# Mutations in an antibody Fv directed at a PilZ domain-containing protein

The starting design, an Fv with heavy (HC) and light (LC) variable domains, had no reliably placed position on its target, a PilZ domain-containing protein. All structures and outcomes here were predicted, and none was tested experimentally.

Target: MSDSRASSRLPVAWRAAIQVAPGRIVPAKVINFSASGIQMQCAVMLREKQAYQMMMEVPSQRDASVRTRVVFTATCVYTILSGSEYRSGMKSSDYPPEHRELLQSWGG

Starting design: VH: QVQLQQSGAEVMKPGASVKISCKGTGYRFTSYITEWVKQRPGHGLERIGEIFPVNGIANYNEKFRGKATFTADKSSKTAYMQLSSLTSEDSAVYYCARGWSIGFYMKYWGQGTSVTVSS VL: DVLMTQTPLSLPVSLGDQASISCRSSQSSLNSINDFDLEWYLQKPGQSPKLLIYKDSNRASGVPDRFSGSGSGTDFTLKISRVEAEDLGVYYCFQDLIFLSTFGGGTKLEIK

Predicted structure:
Amino acid sequence: MSDSRASSRLPVAWRAAIQVAPGRIVPAKVINFSASGIQMQCAVMLREKQAYQMMMEVPSQRDASVRTRVVFTATCVYTILSGSEYRSGMKSSDYPPEHRELLQSWGG
Amino acid sequence: QVQLQQSGAEVMKPGASVKISCKGTGYRFTSYITEWVKQRPGHGLERIGEIFPVNGIANYNEKFRGKATFTADKSSKTAYMQLSSLTSEDSAVYYCARGWSIGFYMKYWGQGTSVTVSS
Amino acid sequence: DVLMTQTPLSLPVSLGDQASISCRSSQSSLNSINDFDLEWYLQKPGQSPKLLIYKDSNRASGVPDRFSGSGSGTDFTLKISRVEAEDLGVYYCFQDLIFLSTFGGGTKLEIK
């Protein structure tokens, strides 16, 4: 299968947070999700190649009122200004194993 | 069966530090955020901040940055809040609550710990 | 800073009355990054707070159906259709904006 296919990416709107400095966590929004990473929005410009601790709220596919907060590490691949906020592409490599089934239900 | 049990009341002198504990039982301690809330007599509830016990990452309401310090001990399933440089403004009841990983934000609360700072 | 303003500060009622408590946020719940859920808590005298409403309008387990939450954007309302003695206490709205969460100032529901 060619890499030109974008079938592994899923548009989402998940509440999230990112630790941008020790003791400083800011809100974010995950707008695209896949097994290898995410695209997110936040008000802070991230540094490329830097790893960040993140949390995202992942809804149950069965019951959207049930959300699981998944804590993980992601590395910034790119960050661009889009309107009044930054969009950042993040490579994720260590989703917790206890959330594997949940994340797989979303194509992860 | 979920319980958050807080340490007992404290009477402290100005300038001292105090450390309040919050032991969580009946749930997987590392799977939930622990929140801290202040309530002064005659005042409403104020969020102090929270800690993630899984990795010890803490976040503070800006008003309490430098005043409060959070830690957690996974083996004892206990969260701690230390208040430094105590003044009469720190006299309050302090609550811990289980922040949610699934479901509701603060469904379960500790019984509160009264701190009195007297000259 | 995000502020939550509750009105009224004190709400005297007779038992059986309908009660309505308002909560206004300085920031819209529909903001693309800083969207939030609204929660309501009741603190009875000498007790820890108890969750009543989450995600704007969902009743927590064991909460009677005389409690209802509504609203979106900046304006939210908790209604009690028929006040009972067990409902007396201080009601707090809570803006569940991850890591920037804020309580409202409280509304004391008390007998006339």

Numbering is sequential along each chain; binder residues are marked HC or LC, and all others are the target's. Each mutant was built from and compared with the template, the best design up to that point.

## LC I33H, I98Q and F99L

Mutating CDR-L1 and CDR-L3 together was predicted to impair binding. Neither template nor mutant docked convincingly, so contacts offered no explanation.

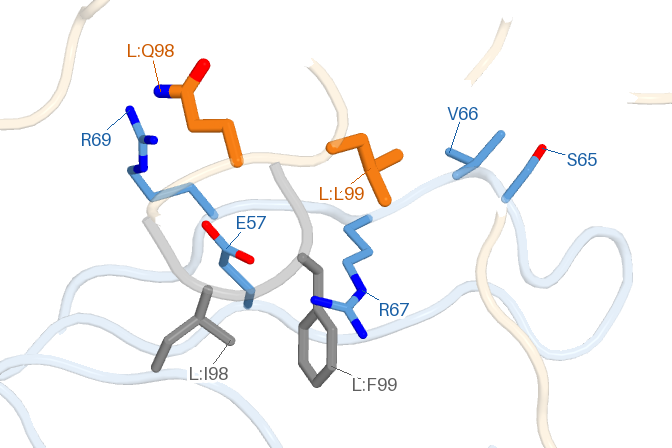
LC I98Q and F99L near target Glu57, Arg67 and Arg69, with the old binder laid onto the new pose (old side chains gray, new orange, target residues blue). Dashes in these pictures mark polar contacts in a single prediction; the description keeps to bonds found in a majority of the models.

## LC D35N, D96G and I98T

This mutant underperformed in silico. It removed two negative charges and shortened a hydrophobic side chain, but with placement still uncertain, the cause was unclear.

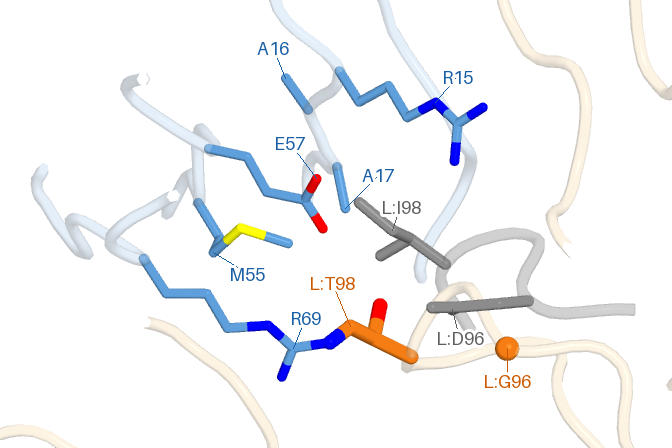
LC I98T and D96G with target Arg15, Met55, Glu57 and Arg69.

## HC N55H, N59F and G103D

Predicted affinity fell with these CDR-H2 and CDR-H3 mutations. The binding mode remained unresolved, leaving no contacts to interpret.

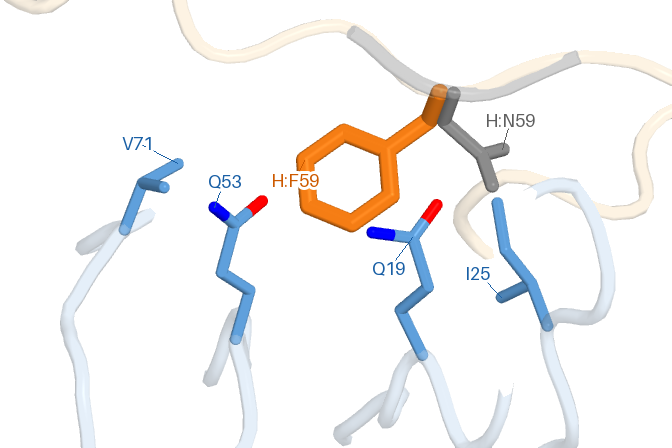
HC N59F near target Gln19, Ile25, Gln53 and Val71, with the old binder laid onto the new pose.

## HC Y105E and LC I33W

The pair was inferior by the score. An acid in CDR-H3 and a bulky ring in CDR-L1 likewise produced no dependable pose.

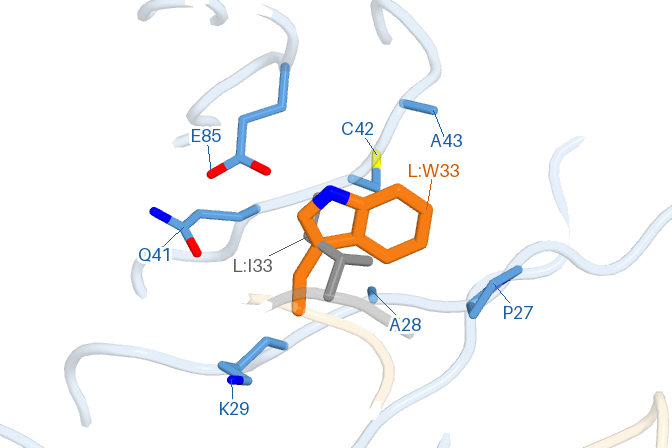
LC I33W with target Pro27, Lys29, Gln41 and Glu85.

## LC N31D

This CDR-L1 mutation was predicted to stabilize the complex, and the mutant became the template. The Fv now had a defined pose, although LC Asp31 made no persistent contact with the target. The added charge may have acted indirectly, perhaps through loop conformation.

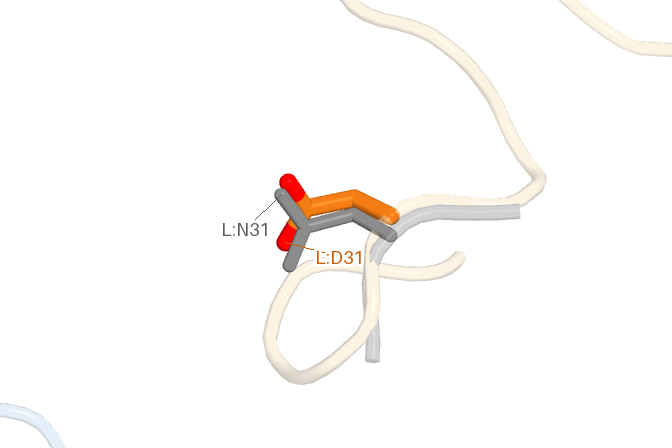
LC N31D, with no target residue near enough to be drawn.

## HC S31T with LC F36N and Y54I

Predicted affinity fell sharply. In the template, HC Ser31 in CDR-H1 hydrogen-bonded to Glu98, while LC Phe36 in CDR-L1 and framework LC Tyr54 grazed Arg15 and Ser65, respectively. The mutant could not be placed reliably. The lost rings may have supported the loops, but no mutation could be singled out.

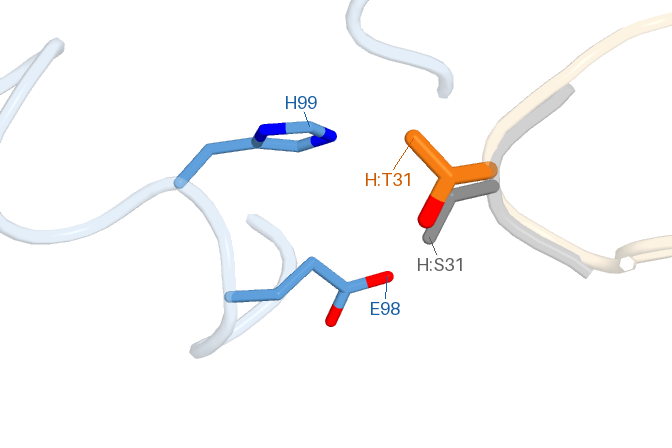
HC S31T near target Glu98 and His99, with the mutant laid onto the template's pose.

## HC I57L

This conservative CDR-H2 mutation was predicted to impair binding. HC Ile57 had rested against Gln19 and Gln53; with leucine, the pose became uncertain. Since the two are isomers, side-chain shape probably mattered here.

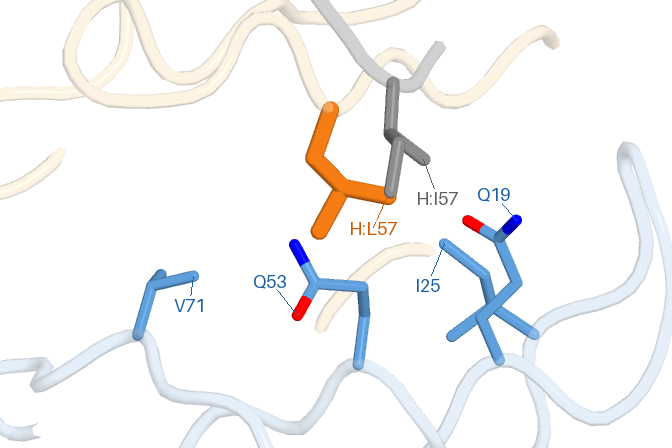
HC I57L with target Gln19, Ile25, Gln53 and Val71.

## LC I33D, F36Y and D96N

Together these were predicted to destabilize the complex severely. LC Ile33 had lain against Pro27, Ala28, Gln41, Cys42 and Glu85, and LC Phe36 had brushed Arg15. LC Asp96 had formed salt bridges with Arg15 and Arg69 and a backbone hydrogen bond to Arg15, despite lying near Glu57. The mutant had no trustworthy pose. Placing an acid beside Glu85 and neutralizing the arginines' partner were both plausible causes.

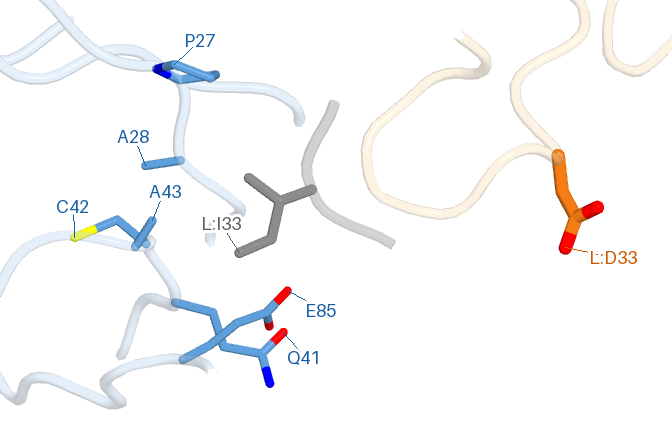
LC I33D near target Pro27, Gln41 and Glu85, with the mutant laid onto the template's pose.

## HC N55R and LC L100F

Predicted affinity rose, and both mutations were kept. HC Asn55 had hydrogen-bonded to Gln53. The longer, charged arginine retained that bond, added one to Thr73, packed against Gln53 and Val71, and formed a salt bridge with Asp94. LC Phe100 covered the hydrophobic stretch of Ile25, Val26 and Pro27, which leucine had not steadily reached.

Elsewhere, HC Phe52 left Met55, and LC Asp96 was no longer close to Glu57. Either mutation could have supplied the gain.

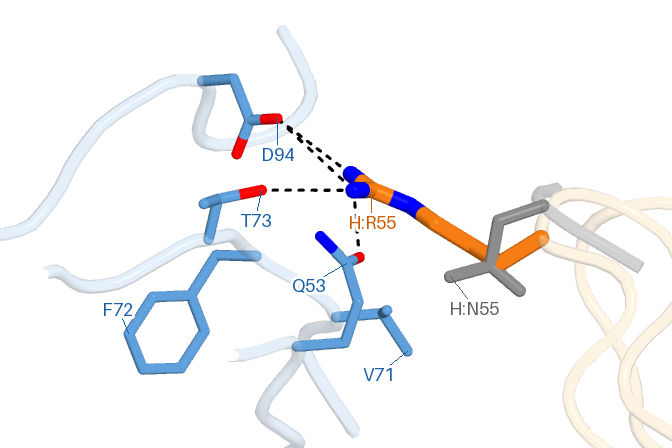
HC N55R with target Gln53, Val71, Thr73 and Asp94.

## HC F29T and I57F

This mutant outperformed the template in silico and replaced it. HC Ile57 had by now touched only Gln53, whereas phenylalanine spread across Gln19, Ile25, Gln53, Met54, Met55 and Val71. HC Thr29 just reached Glu98, where HC Phe29 had made no lasting contact. A flat ring on this largely nonpolar strand surface seemed the likelier contributor, though it was not tested alone.

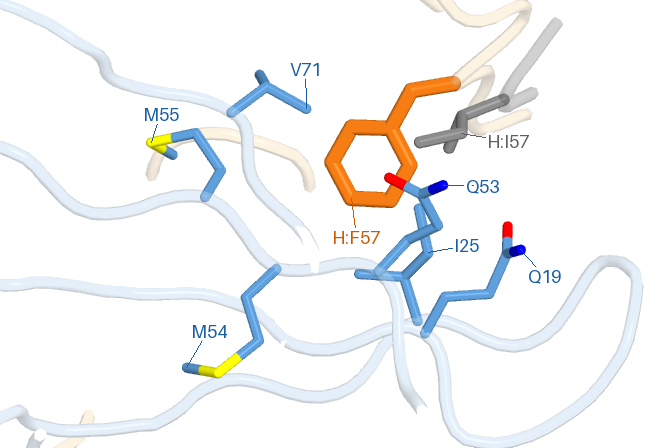
HC I57F with target Gln19, Ile25, Gln53, Met54, Met55 and Val71.

## HC S31T and A58T with LC F99P

The combination was predicted to improve binding and was carried forward. HC Thr31 packed against Glu98 in place of serine's hydrogen bond, so S31T was tolerable in this setting. HC Thr58 skimmed Ile25, as alanine had, but not Gln19. LC Phe99 had contacted Ala17, Ile25 and Met55; proline sat against Ile25 and Pro27 and may have stiffened CDR-L3.

HC Glu50 gained a salt bridge with Arg69, and LC Ile33 packed against Lys29 and took over a backbone hydrogen bond to it from LC Ser32. HC Phe57 lost Gln19, and LC Asn34 lost Pro27. The benefit may have come from this wider rearrangement.

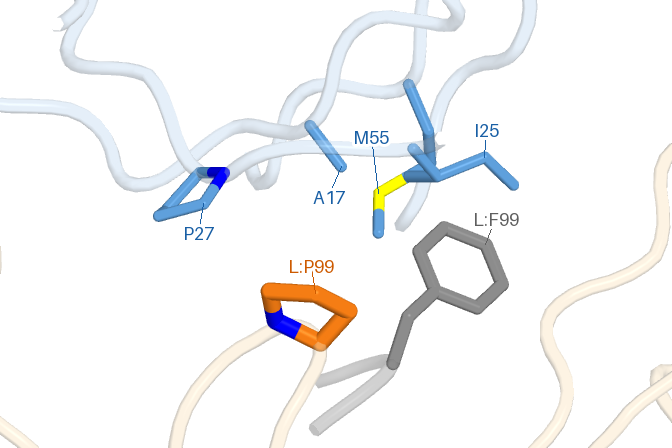
LC F99P with target Ala17, Ile25, Pro27 and Met55.

## LC F36L and L97I

Predicted affinity was essentially unchanged, and the template was retained. Both positions only grazed Arg15 before and after, consistent with peripheral sites that tolerate hydrophobic exchanges.

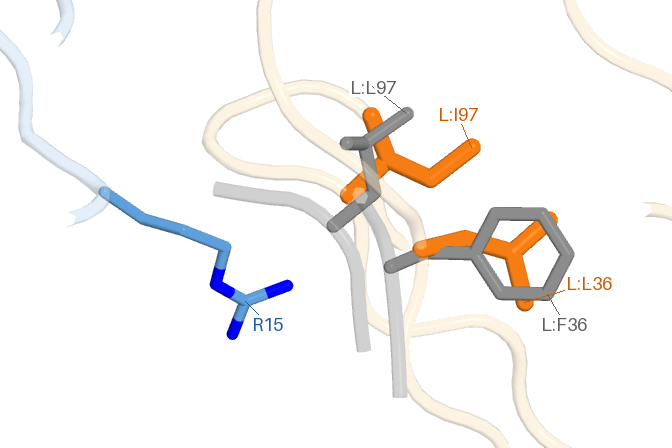
LC F36L and L97I with target Arg15.

## HC F52Y and G103R with LC D35N

Superior by the score, this mutant became the template. HC Tyr52 preserved phenylalanine's packing against Met55, Arg69 and Val71 and added a hydrogen bond to Arg69, plausibly through its hydroxyl. HC Arg103 kept glycine's main-chain hydrogen bond with Arg67 while adding contact with Val66. LC Asn35 packed against Arg15, where aspartate had made a backbone hydrogen bond.

LC Ser32 recovered its bond to Lys29 as LC Ile33 withdrew from Ala28 and Lys29. The added HC contacts may explain the gain, but the effects were not separated.

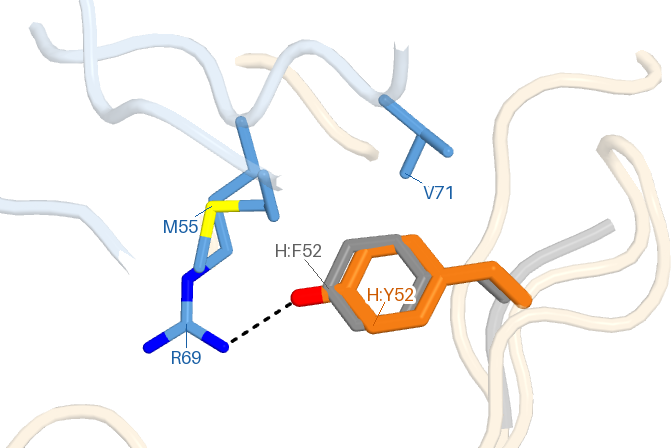
HC F52Y with target Met55, Arg69 and Val71.

## HC F57Y

Adding this hydroxyl was predicted to destabilize the complex. The ring still touched Gln53 and Val71 but lost Ile25, Met54 and Met55. HC Ser101 lost its hydrogen bonds to the Arg69 backbone and His99. HC Thr31 shifted from Glu98 to His99, while HC Val54 reached Glu98 and HC Arg55 reached Pro96. The nonpolar patch apparently accommodated the hydroxyl poorly, displacing the HC loops.

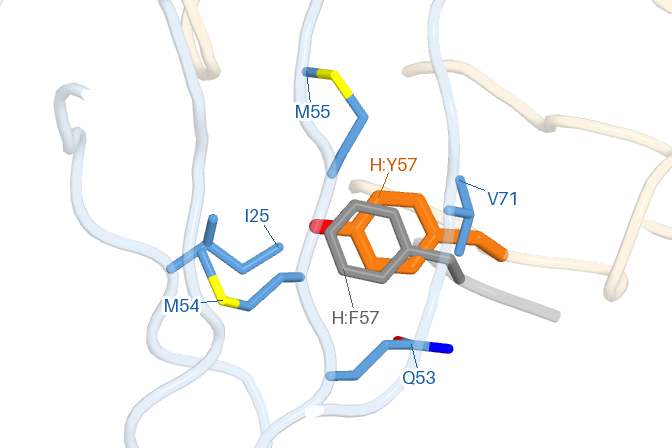
HC F57Y with target Ile25, Gln53, Met54, Met55 and Val71.

## HC Y52G, V54N and T58R

This CDR-H2 mutant underperformed in silico by a wide margin. Glycine retained none of HC Tyr52's contacts with Met55, Arg69 and Val71. HC Asn54 traded valine's light touch on Val71 for a hydrogen bond to Gln53, and HC Arg58 merely skimmed Gln19 and Ile25. HC Phe57 lost Gln53, and HC Ser101 again lost its bonds to Arg69 and His99. Removal of the ring was the most plausible cause, though it was not isolated.

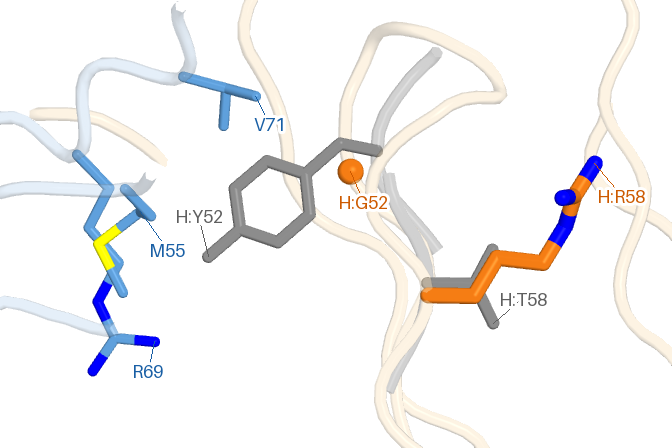
HC Y52G and T58R with target Met55, Arg69 and Val71.

## The best design and what the predictions favored

The best design carried HC F29T, S31T, F52Y, N55R, I57F, A58T and G103R, with LC N31D, D35N, F99P and L100F. It was far superior to the start by the score, and its modelled interface was confident.

Final design: VH: QVQLQQSGAEVMKPGASVKISCKGTGYRTTTYITEWVKQRPGHGLERIGEIYPVRGFTNYNEKFRGKATFTADKSSKTAYMQLSSLTSEDSAVYYCARGWSIRFYMKYWGQGTSVTVSS VL: DVLMTQTPLSLPVSLGDQASISCRSSQSSLDSINNFDLEWYLQKPGQSPKLLIYKDSNRASGVPDRFSGSGSGTDFTLKISRVEAEDLGVYYCFQDLIPFSTFGGGTKLEIK

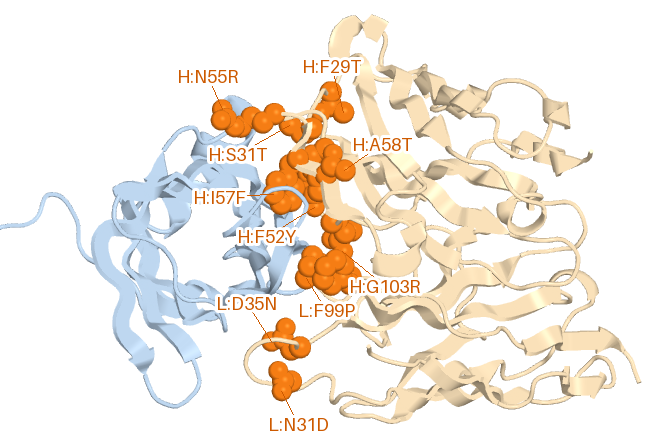
The final complex, with the target pale blue, the binder pale orange and side chains differing from the start as orange spheres.

The predictions favored hydrophobic cover for the target's strands around Ile25, Met55 and Val71. HC Phe57 and HC Tyr52 supplied aromatic rings, with LC Ile98 against Ala17 and Met55 and LC Pro99 against Ile25, Val26 and Pro27.

The favored charges complemented the target: HC Glu50 and LC Asp96 for Arg69, LC Asp37 and LC Asp96 for Arg15, and HC Arg55 for Asp94. In CDR-H3, HC Ser101 and HC Arg103 paired with the Arg69 and Arg67 backbones, an interaction more dependent on loop geometry than on side-chain identity. LC Asp31 was favored without a steady contact.

The clearest mutations to avoid were leucine or tyrosine at HC position 57, each unfavorable alone. On weaker evidence from combined mutations, the predictions also argued against removing the ring at HC 52, neutralizing LC Asp96, or making LC Ile98 polar.